Tuning a minibinder against a cupin domain

The target was a cupin domain-containing protein from Pseudomonadota.

Target sequence, possibly one domain of the protein: MHKFIALGVMAMCFCTSTVHAATKVTPLLVHDLKGIPGKEGAMLRVDYAPGESDPIHRHNASVFVYVLKGAITMQVKGQAPVTLHEGQTFFEGPDDVHLLGQNASKTEPAEFLAFFVKDKLVPFIFPVH

Starting binder: EMTFEELKKELAELAKEAGDDEEIKELLKFVAAMMAGFMKENGGNASPEQTKQMRKYFYRQLIAIREKIKERKAQ

Here is the predicted structure of the unmutated complex.
Amino acid sequence: MHKFIALGVMAMCFCTSTVHAATKVTPLLVHDLKGIPGKEGAMLRVDYAPGESDPIHRHNASVFVYVLKGAITMQVKGQAPVTLHEGQTFFEGPDDVHLLGQNASKTEPAEFLAFFVKDKLVPFIFPVH
Amino acid sequence: EMTFEELKKELAELAKEAGDDEEIKELLKFVAAMMAGFMKENGGNASPEQTKQMRKYFYRQLIAIREKIKERKAQ
Repeated sequence: MHKFIALGVMAMCFCTSTVHAATKVTPLLVHDLKGIPGKEGAMLRVDYAPGESDPIHRHNASVFVYVLKGAITMQVKGQAPVTLHEGQTFFEGPDDVHLLGQNASKTEPAEFLAFFVKDKLVPFIFPVH
Repeated sequence: EMTFEELKKELAELAKEAGDDEEIKELLKFVAAMMAGFMKENGGNASPEQTKQMRKYFYRQLIAIREKIKERKAQ
């Protein structure tokens, strides 16, 4: 069980943690999309600690990425990995499998904006194994 | 309507109900991460209305996860 934890430890309290593998996700704005019934928009800021990477996943959503700070490496299944620097963008569609999402640096943090267009009441992440 | 403390309690209940279902546990981790991120970055700077809307959003996410748990147990 790789994770334990969420329960007590997620108290986050404490920030002693972490650091080196923690992904922080900060919701910045969530809103219904009245012109597209059943859909919502969600704007999140994602923070990668140095050396951090995501597990393989998919979103069942359209996701627009904009790099705010540092550099990240992204790969969708079937495509070559790309490294994105500040101001650069990336797109993932609802059928894409996200093979690689990681900080391109082992020494500096990275931050990016992820804007989702997804069905309401559907989670942001679906694990793939 | 629900406070963040009540939302955290509900999250803990869902984690117990998920048992060993790894997919549901990953969903709960993501909601927990978003709640923690909001409280850390926006708890002092968010307006009362922004905070209220975010609590409603988190509540909706937990309802969706509870329904998914129910679906899995009905199989």

Nothing was measured in the laboratory; all structures and binding effects were computational predictions.

The first variant was A33→N + N42→E, both in the binder's second helix. A33 only grazed target V25, and N42 had no stable partner. The pair was predicted to strengthen binding and became the current lead. N33 lay against target K24 and V25 and hydrogen-bonded to the backbone of T23 and V25, while E42 brushed target L28. The amide probably helped by satisfying exposed backbone groups, which alanine's methyl cannot do.

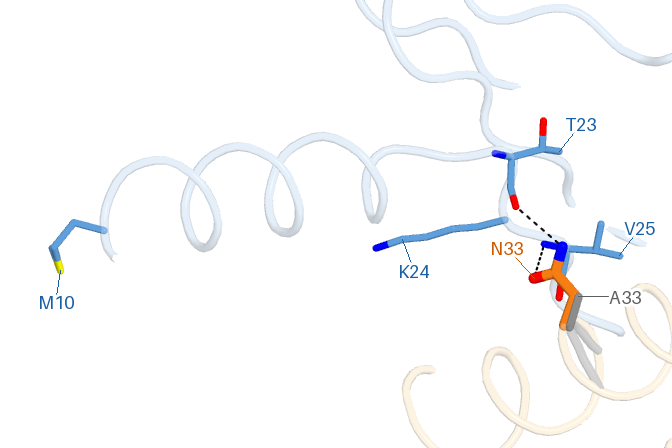
A33→N beside target M10, T23, K24 and V25, with the old side chain gray, the new one orange and target residues blue. Here and below, any dashes link polar atoms that lie close in one sampled model; the text follows the consensus of the predictions, so the two can differ.

Next came M34→Y + E42→K. M34 rested on target V25, P27 and F124, and E42 skimmed target L28. By the model, this variant was far less likely to bind. It had no reliable placement, so crowding by the tyrosine and an unfavorable charge reversal were only possibilities.

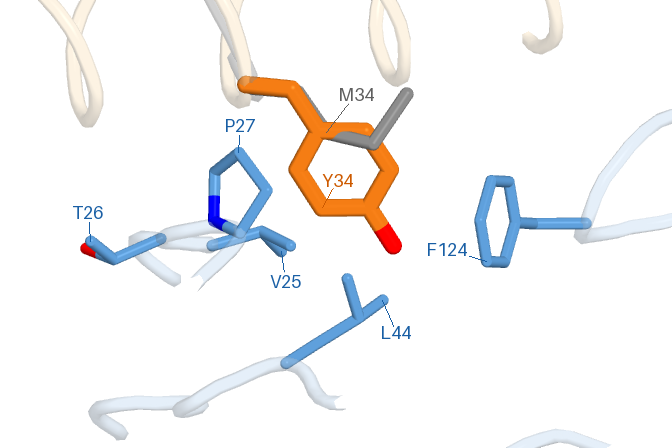
M34→Y laid onto the earlier pose, near target V25, P27, L44 and F124.

N33→D + E41→H changed the backbone-binding asparagine and a glutamate that touched target T26 and formed a salt bridge with R45. Affinity was expected to fall. D33 kept only a glancing contact with target V25, and H41 exchanged the salt bridge for a hydrogen bond. Either could have mattered: aspartate lacks asparagine's hydrogen-bond donor, and histidine lacks glutamate's negative charge.

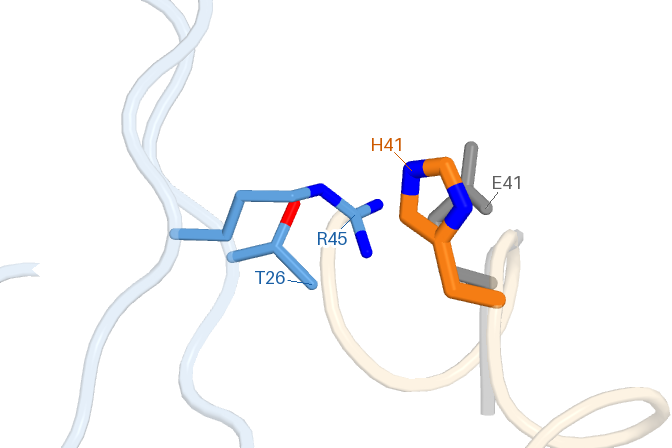
E41→H beside target T26 and R45.

F30→G + M34→V altered neighboring turns of the second helix. F30 contacted target V25, L44, F124 and I125, sharing V25 and F124 with binder M34. The prediction was much weaker binding, with no dependable bound arrangement. Smaller side chains plausibly left this hydrophobic patch uncovered, and glycine may also have loosened the helix.

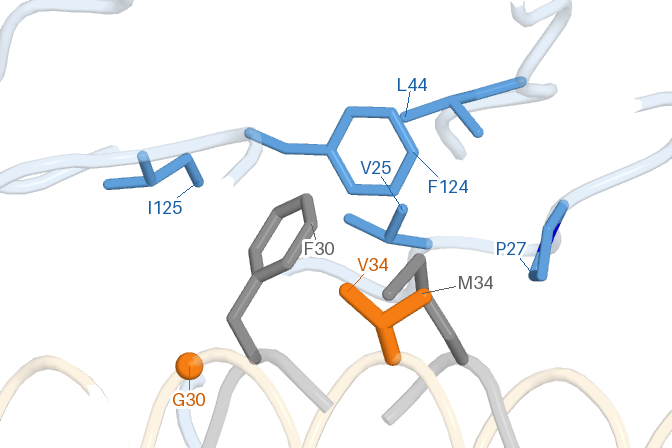
F30→G + M34→V with target V25, P27, L44, F124 and I125.

In E23→Y + M34→R + E41→H + E42→D, the old residues touched, respectively, the target's P127, hydrophobic patch, T26 and R45, and, faintly, L28. The set was expected to reduce affinity. The binder shifted: R34 retained only target V25, Y23 grazed target F126, and H41 and D42 met target K24. Binder F30 also left much of the patch, perhaps because a charged neighbor suited that nonpolar surface poorly.

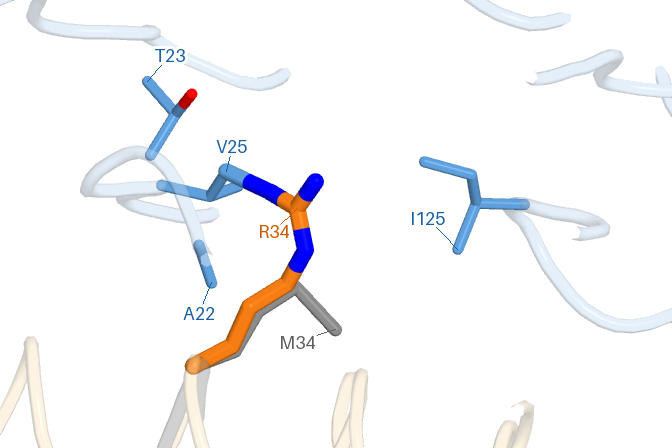
M34→R near target A22, T23, V25 and I125, with the old binder laid onto the new pose.

E26→D + M34→I shortened a glutamate lying on target P127 and put a branched side chain where methionine met target V25, P27 and F124. This variant was far less likely to bind, by the model, and could not be placed with confidence. No contacts were available to explain the result or to separate the replacements.

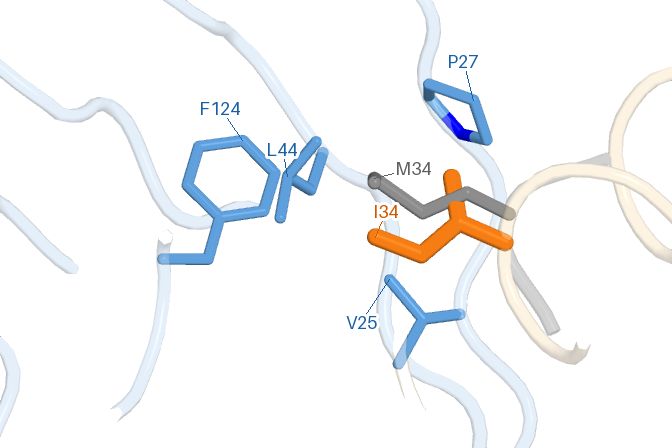
M34→I with target V25, P27, L44 and F124.

L27→I + E42→P + R60→H + Q61→R extended into the third helix. L27 touched target P123 and I125, E42 skimmed target L28, R60 paired with target E40, and Q61 lightly met the target loop around V122. Predicted binding was essentially unchanged, and the current lead stayed. I27 kept only target P123, P42 had no steady partner, and H60 lost the salt bridge. R61 took over the pairing with target E40, possibly compensating, although it lay near the target's positive K118.

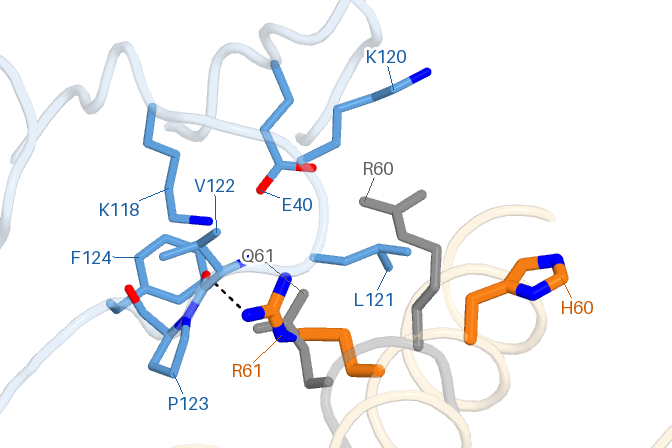
R60→H + Q61→R with target E40, K118 and the loop from K120 to F124.

Then came L27→M + Y57→F. L27 sat on target P123 and I125, while Y57, in the third helix, lay against target V30, E40 and F124 and hydrogen-bonded to E40. Expected to enhance affinity, this variant became the current lead. M27 reached target P123 and F126. F57 gave up the hydrogen bond but kept its packing and added target A42, and binder R60 gained a salt bridge to target D32. The ring's fit may have mattered more than its hydroxyl, though flexible methionine could share the credit.

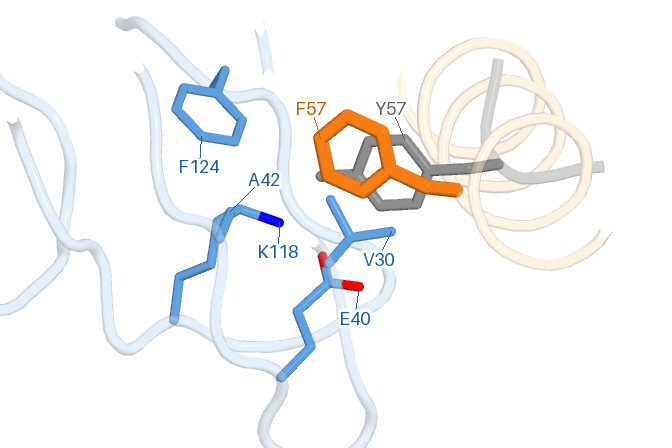
Y57→F among target V30, E40, A42, K118 and F124.

The next variant was E41→R + E42→Y + Q53→M + Q61→R. E41 now paired with target K24 and R45, E42 touched target L28, Q53 grazed target V30, and Q61 bonded to the target backbone at V122 and F124. The combination was predicted to weaken binding greatly. In a shifted pose, Y42 met target T26 and L28, and M53 met target L29. R41 lay beside target R45, and R61, though paired with target E40, was near K118. Since R61 had been tolerated earlier, repulsion at binder position 41 seemed the likelier cause.

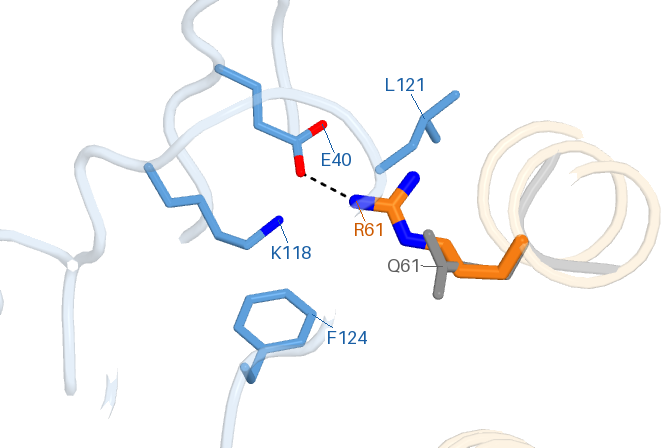
Q61→R near target E40, K118, L121 and F124, with the old binder laid onto the new pose.

F30→W + R60→W replaced the ring on target V25, F124 and I125 and the arginine bridging target D32 and E40. The variant was about as likely to bind, by the model, and was not kept. W30 held those contacts and added target T23. W60 lost the salt bridges but still leaned on target K120 and L121, while binder K56 picked up target D32. Gains and losses may have cancelled.

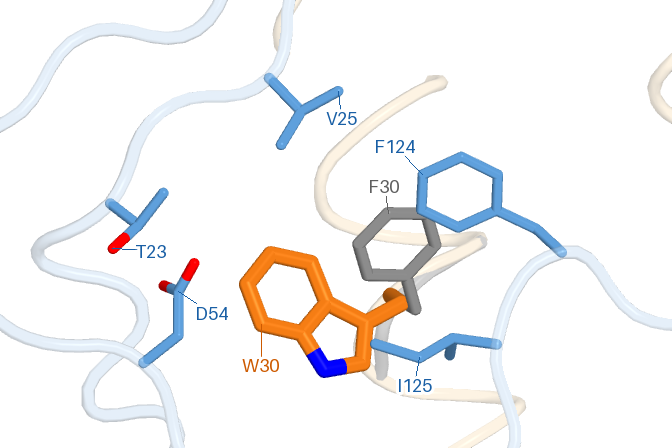
F30→W near target T23, V25, D54, F124 and I125, with the old binder laid onto the new pose.

K40→R + K68→Y changed a second-helix lysine with no lasting contact and a third-helix lysine touching target P123. Binding was predicted to strengthen, making this the current lead. Y68 lay across target P123 and F126, and binder Q61 gained hydrogen bonds to target E40 and K118. R40 merely approached the like-charged target K24, so the tyrosine, well suited to stacking on proline and phenylalanine, was the more plausible contributor.

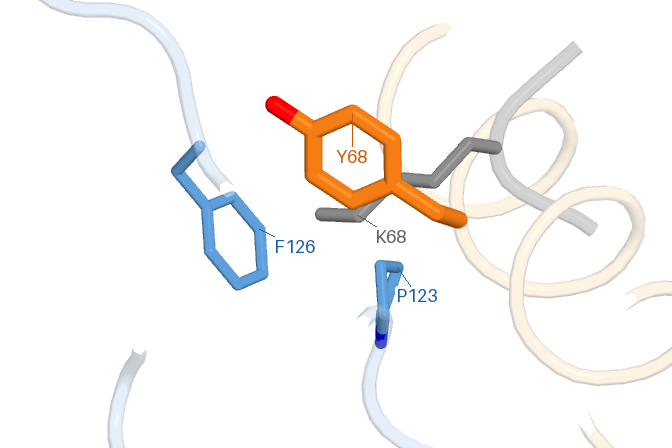
K68→Y beside target P123 and F126.

N33→G + M34→I + F57→H + F58→Q involved both contacting helices. N33 bonded to the target backbone, M34 covered the hydrophobic patch, F57 sat by target V30 and A42, and F58 touched target P27. A large reduction in affinity was expected. G33 lost the hydrogen bonds, I34 lost target F124, and Q58 made no stable contact. H57 bonded to target E40 but left A42. The losses probably accumulated, with no single replacement shown to be responsible.

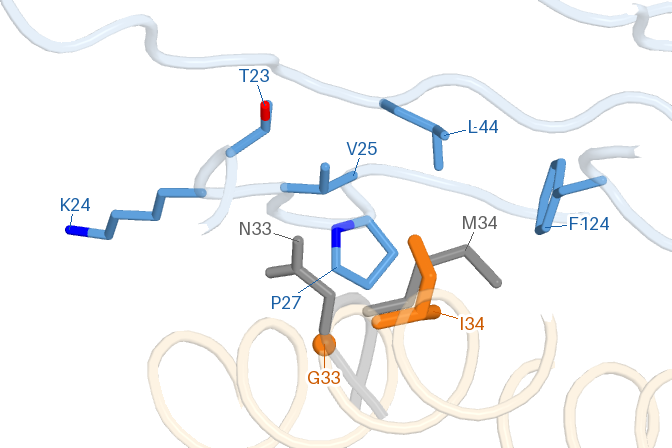
N33→G + M34→I with target T23, K24, V25, P27, L44 and F124.

In F38→L + R60→Q, the phenylalanine had rested on target P27 and the arginine had paired with target D32 and E40. The model made this variant less likely to bind. L38 still reached target P27, but binder F58 no longer did, and Q60 kept only target L121. Because those salt bridges had been lost before without a net cost, the missing ring at position 38 may have contributed.

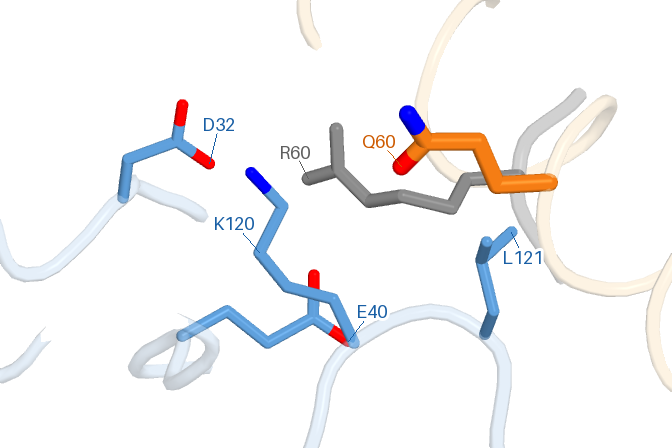
R60→Q with target D32, E40, K120 and L121.

E41→L + F58→R replaced the glutamate on target T26 and R45 and a phenylalanine on target P27. Predicted binding weakened sharply. The binder moved, L41 met target L28, and R58 found no steady partner. Giving up a salt bridge and an aromatic contact together was a likely explanation.

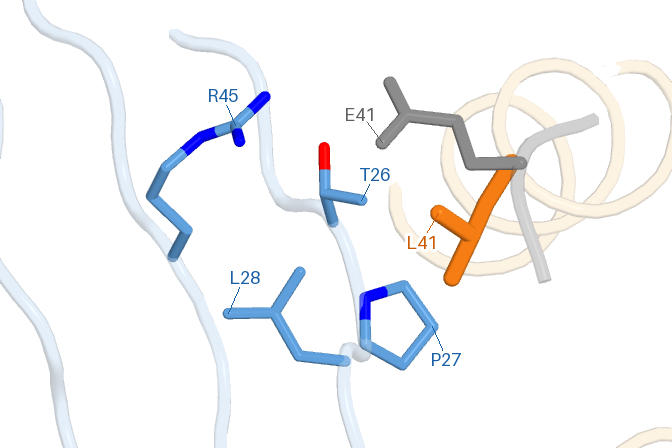
E41→L near target T26, P27, L28 and R45.

M34→I + G37→N + G44→P + T51→L followed. M34 contacted target V25, P27, L44 and F124, G37 skimmed target V25 and T26, and G44 and T51 had no stable target contacts. The set was expected to enhance affinity and became the current lead. N37 lay on target K24 and T26 and hydrogen-bonded to the V25 backbone, while binder N33 lost some of its contacts. I34 kept target V25 and P27; P44 and L51 stayed off the interface. Binder E26, E41 and E42 gained polar links to target H129, K24 and R45, respectively. Isoleucine at 34 was thus acceptable in this setting, perhaps because N37 supplied another hold on the strand.

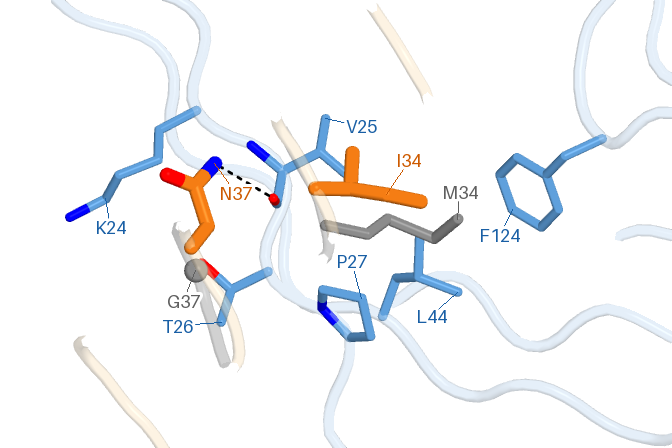
M34→I + G37→N with target K24, V25, T26, P27, L44 and F124.

F38→L + A64→V changed the ring on target P27 and a third-helix alanine nestled against target L121, V122 and P123. By the model, binding became far less likely. Both new residues kept the same partners, but the binder shifted, and its N37 and E41 came off target T26. Valine may have been too bulky against the loop, adding to any cost of L38.

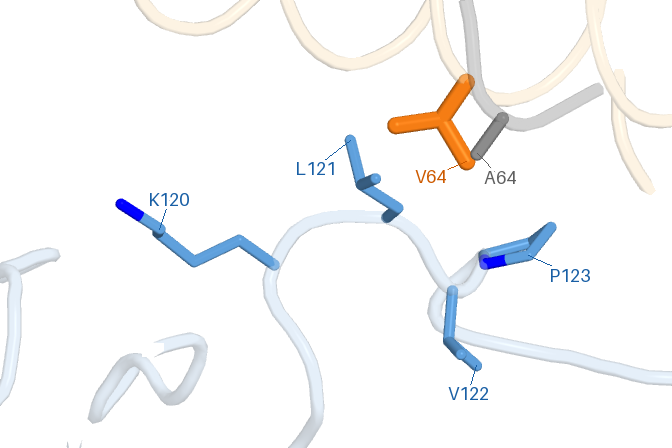
A64→V against target K120, L121, V122 and P123.

In Q53→T + E67→K, both in the third helix, Q53 had lightly touched target V30, H31 and D32, and E67 had no regular partner. The pair was predicted to weaken binding. T53 settled on target L29, while K67 stayed free. The pose changed, breaking the bond from binder N37 to the target V25 backbone, a loss that may have outweighed the new packing.

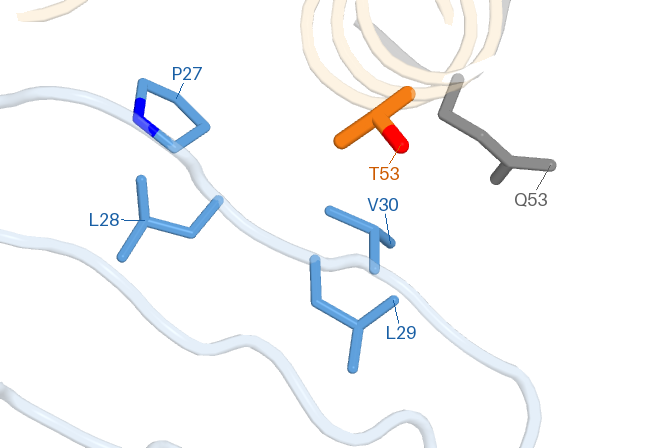
Q53→T near target P27, L28, L29 and V30, with the old binder laid onto the new pose.

E22→Q + Q53→T combined the same replacement near target V30 with one at a second-helix glutamate that lacked steady contacts. Affinity was expected to drop. Q22 stayed free, T53 again met target L29, and the shifted binder again lost the backbone bond made by N37. The repetition pointed to threonine as the likely cause, although it was never tested alone.

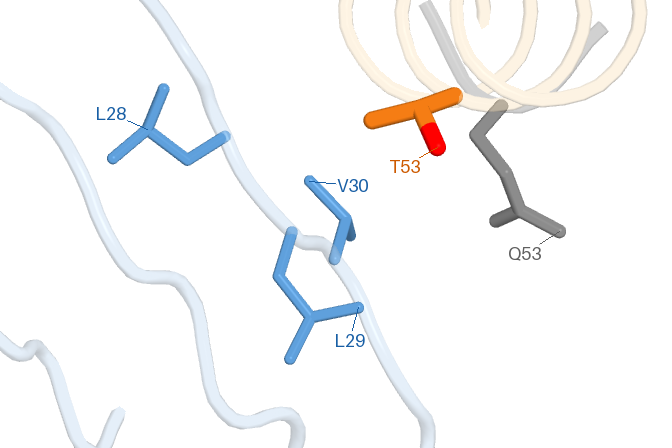
Q53→T beside target L28, L29 and V30, with the old binder laid onto the new pose.

The best design overall carried L27→M + A33→N + M34→I + G37→N + K40→R + N42→E + G44→P + T51→L + Y57→F + K68→Y. It had a confidently modelled interface and was predicted to bind far more strongly than the starting binder.

Final binder: EMTFEELKKELAELAKEAGDDEEIKEMLKFVANIMANFMREEGPNASPEQLKQMRKFFYRQLIAIREYIKERKAQ

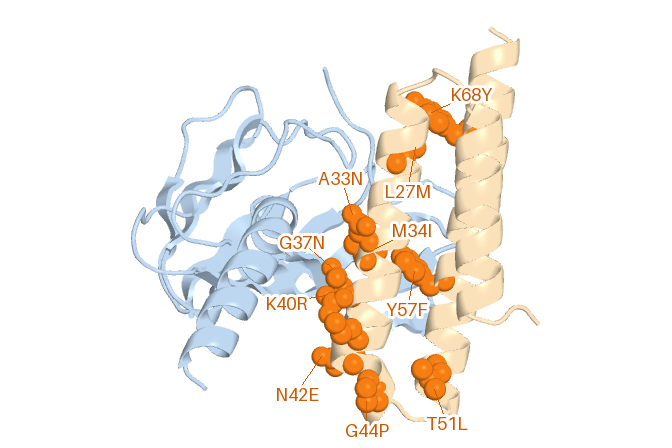
The whole final complex, with the target pale blue, the binder pale orange and side chains that differ from the start as orange spheres.

For this target, the predictions favored a hydrophobic center: binder F30, I34, F38 and F57 over target V25, P27, V30, F124 and I125. Tryptophan was tolerated at 30, while isoleucine at 34 depended on its accompanying replacements. Along the target loop from L121 to P127, they favored the binder's flexible M27, hydrogen-bonding Q61, small A64 and aromatic Y68. Around this center, they preferred amides at binder positions 33 and 37 for the target backbone near V25, glutamates at 41 and 42 facing target K24 and R45, and, less strictly, basic residues at 56 and 60 near target D32 and E40.

Because replacements always came in groups, the cautions remained inferences. The predictions disfavored variants that removed the binder's phenyl rings at 30, 38 or 58 without a comparable ring, put tyrosine or arginine at 34, gave up the acid at 41, or introduced threonine at 53 or valine at 64.